# Review of a minibinder against a DUF3168 domain-containing protein

Target, a DUF3168 domain-containing protein from Chloroflexota, or possibly one domain of it: MFVEDLFSFLSDQATDAASRIYPNELPQNATMPAVKYFQVSDPPEHTHDGRSELRHPRWQLDCFAETYLAAHALAEQVVTALDGYRGQIGQSTCGAGFAEDERDNHDPETGRHWVSVDIEIWYS

Starting design, a minibinder of 68 residues: QIYYENENGFSGYAEREGDTATVRGYLGDREINSVTIEAKSEKKFARRARSALNFFELLAEQEIEAAQ

Predicted structure:
Amino acid sequence: MFVEDLFSFLSDQATDAASRIYPNELPQNATMPAVKYFQVSDPPEHTHDGRSELRHPRWQLDCFAETYLAAHALAEQVVTALDGYRGQIGQSTCGAGFAEDERDNHDPETGRHWVSVDIEIWYS
Amino acid sequence: QIYYENENGFSGYAEREGDTATVRGYLGDREINSVTIEAKSEKKFARRARSALNFFELLAEQEIEAAQ
Repeated sequence: MFVEDLFSFLSDQATDAASRIYPNELPQNATMPAVKYFQVSDPPEHTHDGRSELRHPRWQLDCFAETYLAAHALAEQVVTALDGYRGQIGQSTCGAGFAEDERDNHDPETGRHWVSVDIEIWYS
Repeated sequence: QIYYENENGFSGYAEREGDTATVRGYLGDREINSVTIEAKSEKKFARRARSALNFFELLAEQEIEAAQ
């Protein structure tokens, strides 16, 4: 499954999050910094014969840390790994790039900071 | 509008019409891929079209390598 391949890819990039990379939700009391990621969209592409081999899902990566600057440092590492990437992710040959501007977030109740990055990953 | 070509016979272009864009890639005269994407701003168009073109170029490079 691509979600597992993306975990392995991000874990191998030696970011400040190390292997603290979690699909969909962070574990309770997660150690920081960490990355949460989930698919935002994967609209089907169709030909007239009803088949499409081209995929370009959009993934949101939330780069969490205890401080504003640490969250941005993590986001920059993630962006460096993925923006313009050409290569393997799992068994798929992929191209990746940004879909949106980075977005800063802060939860005053938890004290967490995170930067959201939207990466579009193309494969066929 | 975006046009791109490389030294190995790949060319591609992207054109925005309203809230969508069409991106096409060619190897010589043959269209190898096309896609229609949402592009509600010039910034989103530029980002998404370049990503599509970069991927179409990668596919063209693989096809050229497989033929050699």

The site is a patch of target strands and neighbouring loops, with Trp122 and Leu54 forming a nonpolar surface. Acidic Glu100, Asp101 and Glu120 lie toward one end, and Arg86 and Thr93 toward the other. All structures and outcomes here are computed, and none comes from a binding experiment.

The binder lays a helix across this patch. Early in the helix, its Lys43, Lys44, Arg47 and Arg48 form salt bridges with the target's acids. Midway, its Ser51, Ala52, Phe55 and Phe56 cover the nonpolar surface, joined by Val35 from a binder strand. Further along, its Glu57, Leu58, Glu61 and Gln62 meet the region of target Arg86 and Thr93. Each step makes one swap in the best design so far and is judged against that design.

Step 1. With A52I, in the middle of the binder helix, predicted affinity decreases. Alanine touches target Trp122, and isoleucine also reaches target Phe98, but the binder shifts on the site. Binder Arg47 trades its salt bridge with target Asp101 for one with Asp83, binder Lys43 also leaves Asp101, and binder Val35 loses target Leu54. The branched side chain may be hard to fit without moving the helix. The swap is dropped.

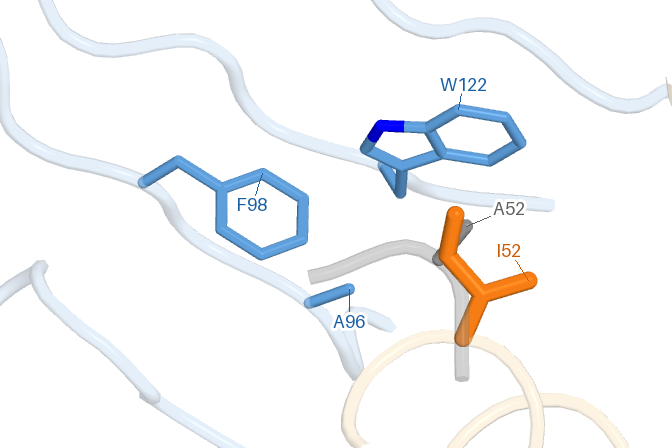
A52I beside target Ala96, Phe98 and Trp122, with the old side chain gray, the new one orange and the target's residues blue. Only one of the repeated predictions is pictured each time, with dashes for its possible hydrogen bonds; a bond that most other predictions lack is treated as absent in the text.

Step 2. N6D, in the binder's first strand, scores about level with the starting design. Neither asparagine nor aspartate makes lasting contact with the target, which probably explains why the added charge matters so little. Asn6 stays.

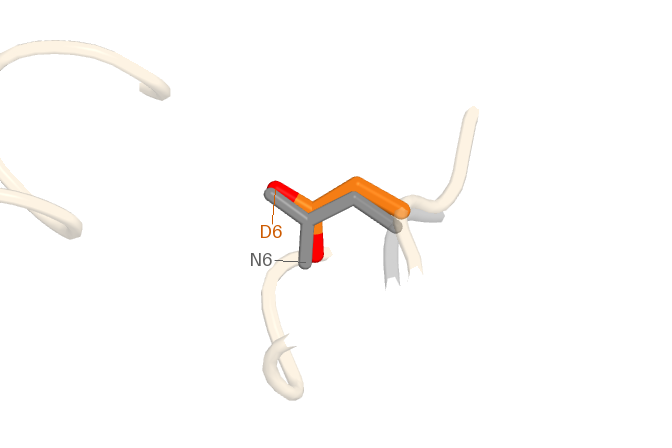
N6D, with no target residue near enough to be drawn.

Step 3. The helix swap F55A is predicted to be severely damaging. Binder Phe55 lies against target Leu54, Cys94, Trp122, Tyr123 and Ser124, whereas the alanine variant cannot be placed reliably on the target. A methyl group presumably leaves bare much of the surface that the ring covers. Phe55 is retained.

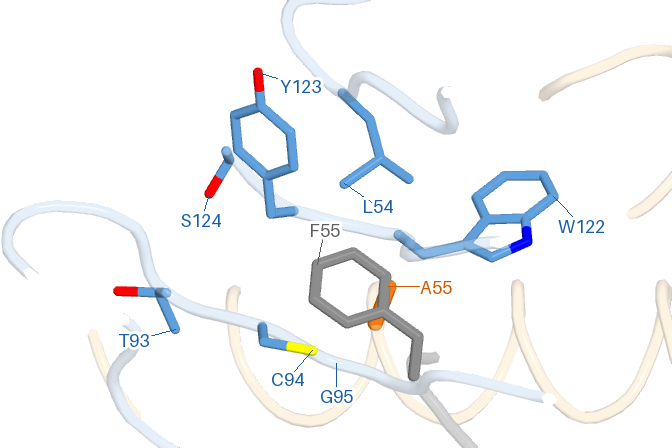
F55A among target residues including Leu54, Cys94, Trp122 and Tyr123.

Step 4. A52F leaves predicted affinity essentially unchanged. Phenylalanine keeps alanine's contact with target Trp122 and adds target Ala96, while binder Lys44 and Arg47 gain target Phe98. As in step 1, the salt bridges to target Asp101 disappear and binder Arg47 pairs with target Asp83. Gains and losses may cancel, and since a large ring is tolerated, size alone seems not to explain the isoleucine result. The starting design remains the best so far.

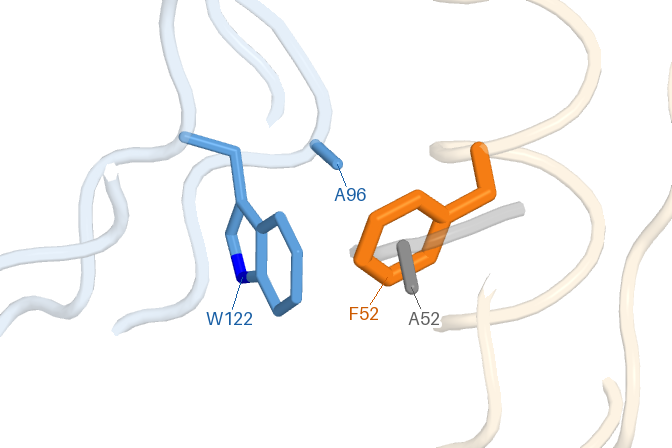
A52F next to target Ala96 and Trp122.

Step 5. R47Y, early in the helix, scores far below the starting design. Binder Arg47 rests against target Glu100 and Asp101, forming a hydrogen bond to the backbone of the first and a salt bridge with the second. Tyrosine instead touches target Ala99 and hydrogen-bonds to target Arg58, and binder Lys43 and Lys44 lose their salt bridges too. The arginine appears to help hold this end of the helix against the acidic loop, and it is kept.

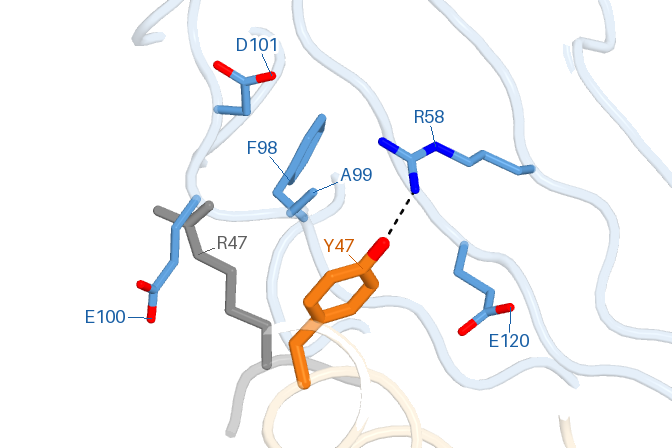
R47Y with target residues including Arg58, Ala99, Glu100 and Asp101.

Step 6. R47Q makes the design much less likely to bind, by the model. No dependable pose emerges, so there are no new contacts to compare. Glutamine can donate hydrogen bonds but is shorter than arginine and neutral, which suggests that polarity cannot replace the reach and charge that suit target Asp101. The swap is discarded.

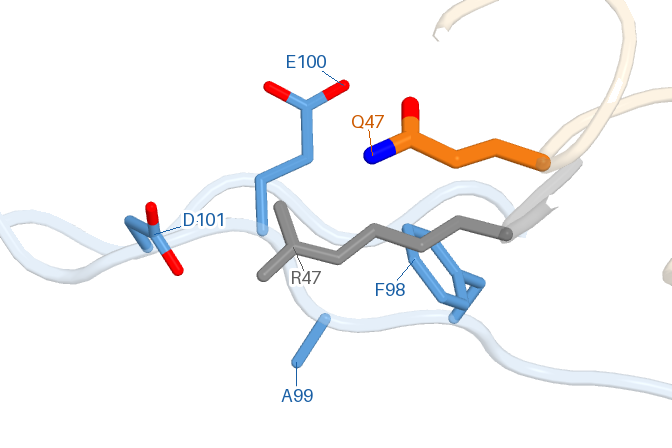
R47Q near target Phe98, Ala99, Glu100 and Asp101.

Step 7. Predicted affinity increases with S51I, midway along the helix. Serine touches only target Trp122, while isoleucine extends over Gly97 and Phe98 as well. Binder Ile37 now meets Trp122 and binder Arg47 and Arg48 meet target Ala99, although binder Phe56 loses target Leu54. Replacing a small hydroxyl-bearing side chain with a larger hydrocarbon probably covers this aromatic patch more completely. The Ile51 variant becomes the best design so far.

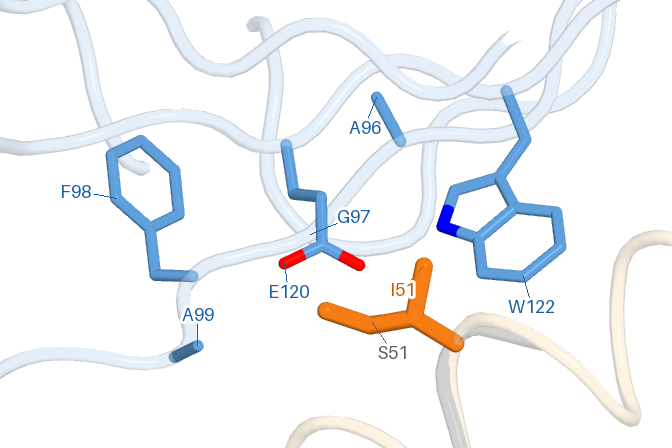
S51I facing target residues including Gly97, Phe98 and Trp122.

Step 8. K44Y, early in the helix, scores above the Ile51 design. Lysine's salt bridge with target Glu100 gives way to a tyrosine lying against Ala99 and Glu100. A close approach between two positive charges, binder Arg48 and target Arg58, also disappears. Exposed salt bridges often contribute little because water competes for both partners, so the ring's packing, the reduced repulsion or both may outweigh the loss. Tyr44 is carried forward with Ile51.

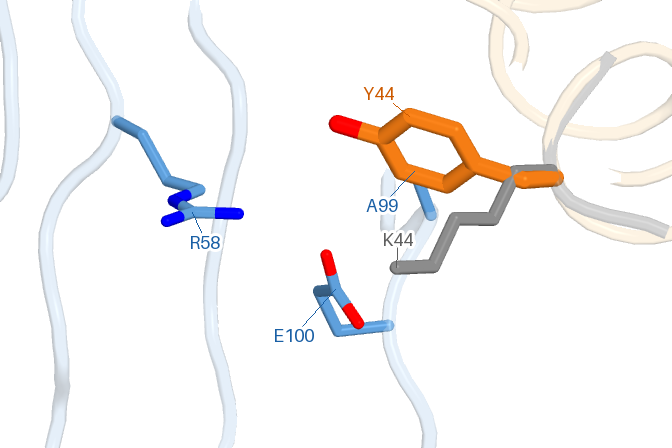
K44Y alongside target Arg58, Ala99 and Glu100.

Step 9. After I51Y, predicted affinity decreases sharply. Tyrosine touches target Gly97, Phe98 and Trp122 just as isoleucine does, and adds a hydrogen bond to the Phe98 backbone. However, binder Tyr44 comes away from target Ala99 and Glu100, binder Arg48 loses Ala99, and binder Glu31 approaches the like charge of target Asp49. The longer ring may prop up the helix at its neighbours' expense. Ile51 stays.

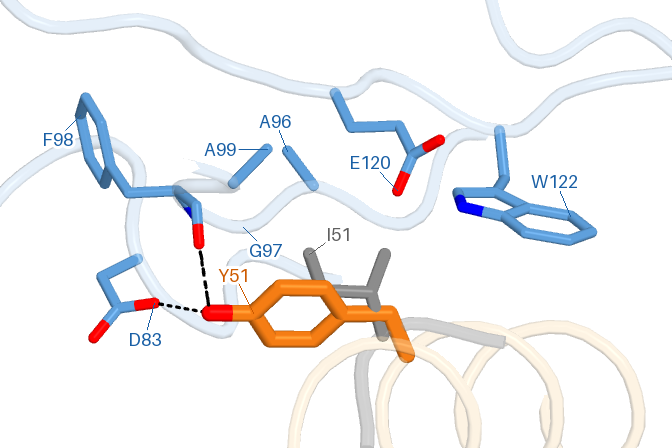
I51Y amid target residues including Gly97, Phe98, Ala99 and Trp122.

Step 10. E61Q, late in the helix, is predicted to be tolerated, with no clear gain or loss. Glutamate forms a salt bridge with target Arg86, whereas glutamine has no persistent partner on the target. That bridge seems dispensable, perhaps because binder Glu57 also pairs with Arg86. The best design so far keeps Glu61.

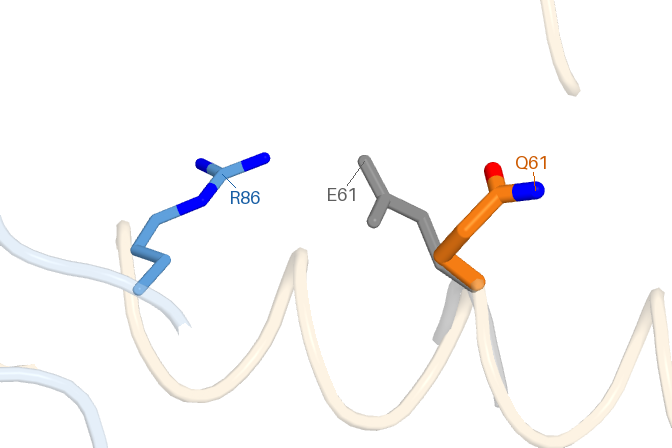
E61Q and target Arg86.

Step 11. The helix swap L58A scores far below the best design so far. Leucine spans target Arg86 and Thr93, but alanine reaches only Arg86. Binder Asn54 gains hydrogen bonds to the backbone of target Gly84 and Tyr85, yet further up the helix binder Tyr44 and Arg48 lose their packing around target Ala99. A long nonpolar side chain here may help seat the entire helix. Leu58 is retained.

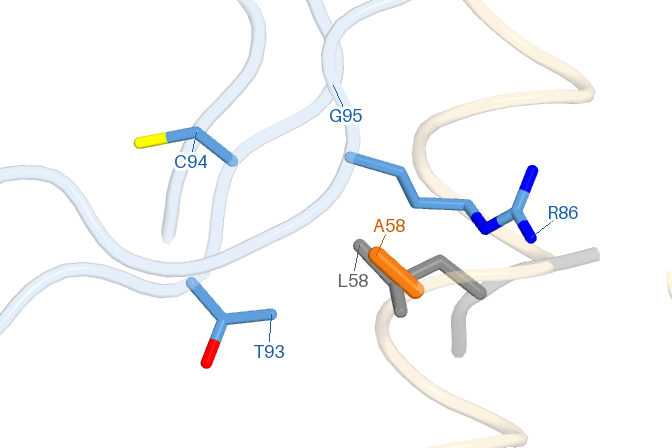
L58A opposite target Arg86, Thr93, Cys94 and Gly95.

Step 12. With L58M, the design is about as likely to bind as before, by the model. Methionine preserves leucine's contacts with target Arg86 and Thr93 and adds Cys94, while binder Arg50 loses a salt bridge with target Asp83. Taken with the alanine result, this suggests that nonpolar bulk matters more here than exact shape. The swap is not adopted.

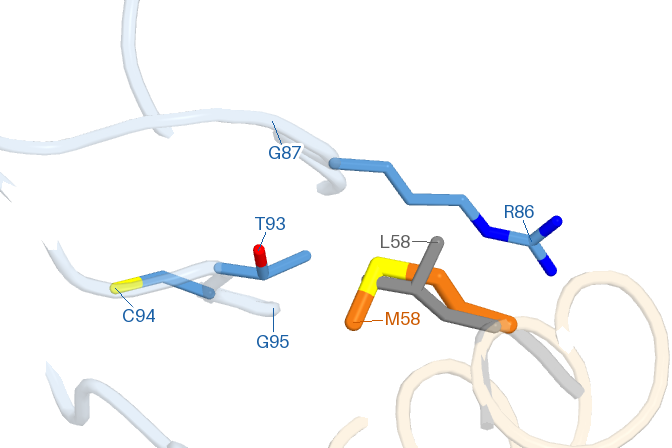
L58M with target residues including Arg86, Thr93 and Cys94.

Step 13. F55W decreases predicted affinity. In the best design so far, binder Phe55 sits against target Leu54, Trp122 and Tyr123, and tryptophan keeps these while adding Thr93 and Cys94. Binder Tyr44 gains packing and a hydrogen bond with target Arg58, but binder Arg48 again comes near that positive residue. Repulsion or a strained fit could be responsible, though the contacts do not settle the matter. Phe55 stays.

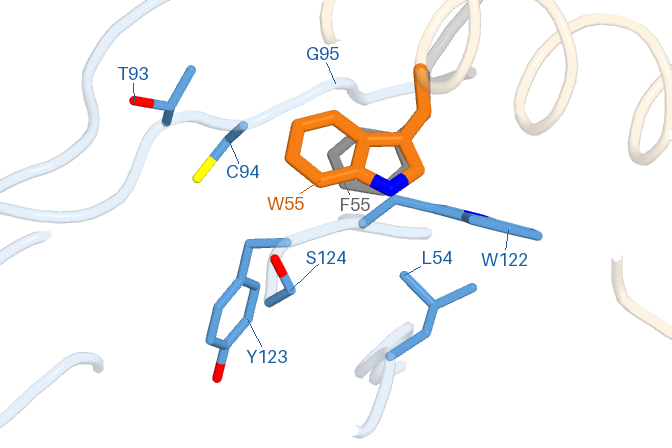
F55W surrounded by target residues including Leu54, Thr93, Cys94, Trp122 and Tyr123.

Step 14. A52V is predicted to be highly damaging. Valine touches target Trp122 as alanine does, but binder Val35 loses target Leu54, binder Tyr44 loses target Glu100, and binder Arg47 loses its hydrogen bond to the backbone of target Ala99. Valine and isoleucine both branch at the beta carbon, which tends to suit helices poorly and may crowd this spot in a way phenylalanine does not. The comparison is tentative, since those other swaps are made in the starting design. Ala52 is kept.

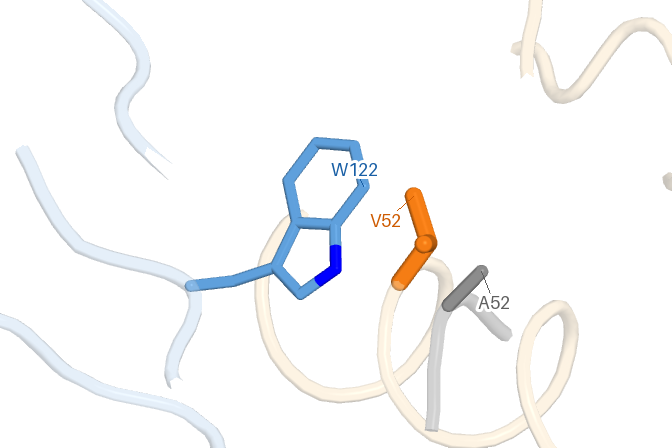
A52V beside target Trp122.

Step 15. F55N leaves the design far less likely to bind, by the model. Where phenylalanine covers target Leu54, Trp122 and Tyr123, the asparagine variant yields no trustworthy arrangement of the complex. A small polar amide is probably a poor match for that surface, and the alanine and tryptophan results also point to a ring of phenylalanine's size. The swap is dropped.

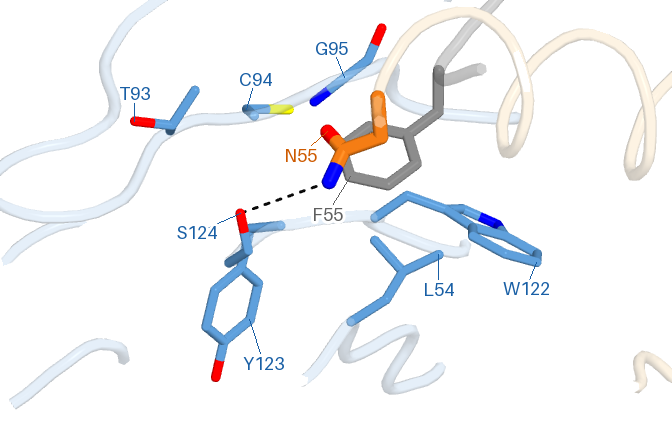
F55N with target residues including Leu54, Trp122 and Tyr123.

Step 16. E61D scores about the same as the best design so far. The shorter acid still forms the salt bridge with target Arg86. Elsewhere, binder Tyr44 gains a hydrogen bond to target Glu100 and binder Arg50 loses its pairing with target Asp83. As with glutamine, the position appears forgiving, and Glu61 remains.

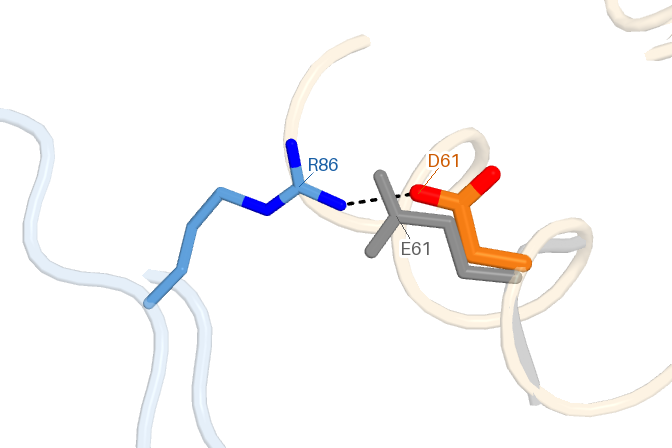
E61D next to target Arg86.

Step 17. R47Y, now made alongside Tyr44 and Ile51, decreases predicted affinity steeply. Here arginine hydrogen-bonds to the backbone of target Ala99 and pairs with target Asp101, while tyrosine offers only packing against Phe98 and Ala99. Binder Tyr44 and Arg48 also lose their hold around target Ala99. The agreement with steps 5 and 6 suggests that the added packing elsewhere does not remove the need for arginine's charged group. Arg47 stays.

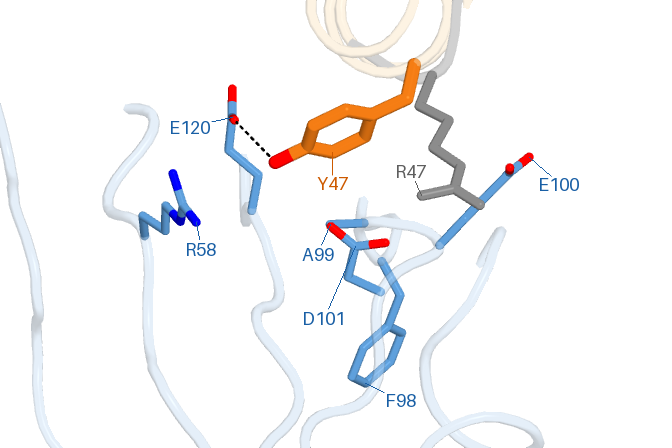
R47Y near target residues including Phe98, Ala99 and Asp101.

Step 18. A52E scores far below the best design so far. Alanine fits against target Trp122, but the glutamate variant has no reliable bound position. A plausible cause is that the carboxylate would be partly shielded from water by the tryptophan and repelled by nearby target Glu120. The swap is discarded.

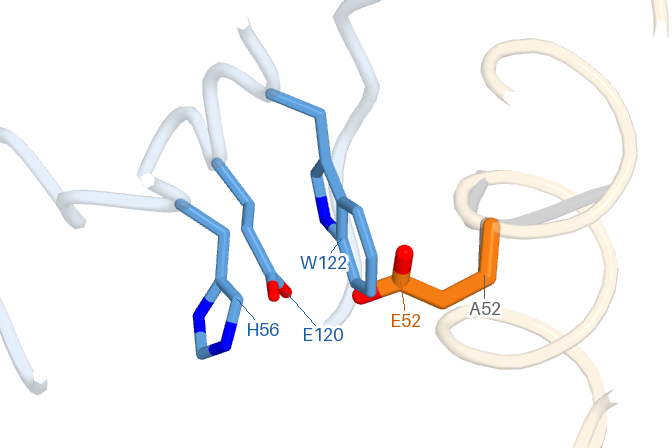
A52E, laid onto the earlier design's pose, with target His56, Glu120 and Trp122.

The best design overall comes from step 8 and carries S51I and K44Y: QIYYENENGFSGYAEREGDTATVRGYLGDREINSVTIEAKSEKYFARRARIALNFFELLAEQEIEAAQ

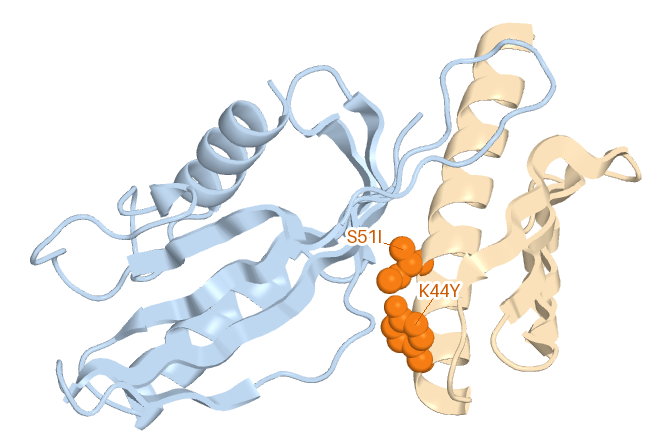
The whole final complex, with the target pale blue, the binder pale orange and the side chains changed by K44Y and S51I as orange spheres.

This design scores far above the start, and its interface is predicted with confidence. The predictions favor a helix with a closely fitted nonpolar centre over target Trp122, supported by binder Val35 and Ile37 from the adjoining strand. At binder position 55, phenylalanine is preferred to smaller, polar or larger replacements. At position 51, isoleucine is preferred to both serine and tyrosine for covering target Gly97 and Phe98. Binder position 52 suits alanine and, at least in the starting design, accepts phenylalanine.

At the acidic end of the site, the predictions favor arginine at binder position 47, reaching target Asp101 and the loop backbone, and tyrosine over lysine at position 44, lying against target Ala99 and Glu100. At the other end they favor leucine or methionine at binder position 58, spanning target Arg86 and Thr93. Binder positions 6 and 61 tolerate the conservative swaps tried.

The binder changes to avoid, by the model, are beta-branched or acidic residues at 52, tyrosine at 51, neutral replacements for Arg47, tryptophan at 55, and small side chains at 55 or 58. An extra local contact is no assurance of higher predicted affinity, particularly when the early part of the helix loses its contacts with the target loop from Ala99 to Asp101.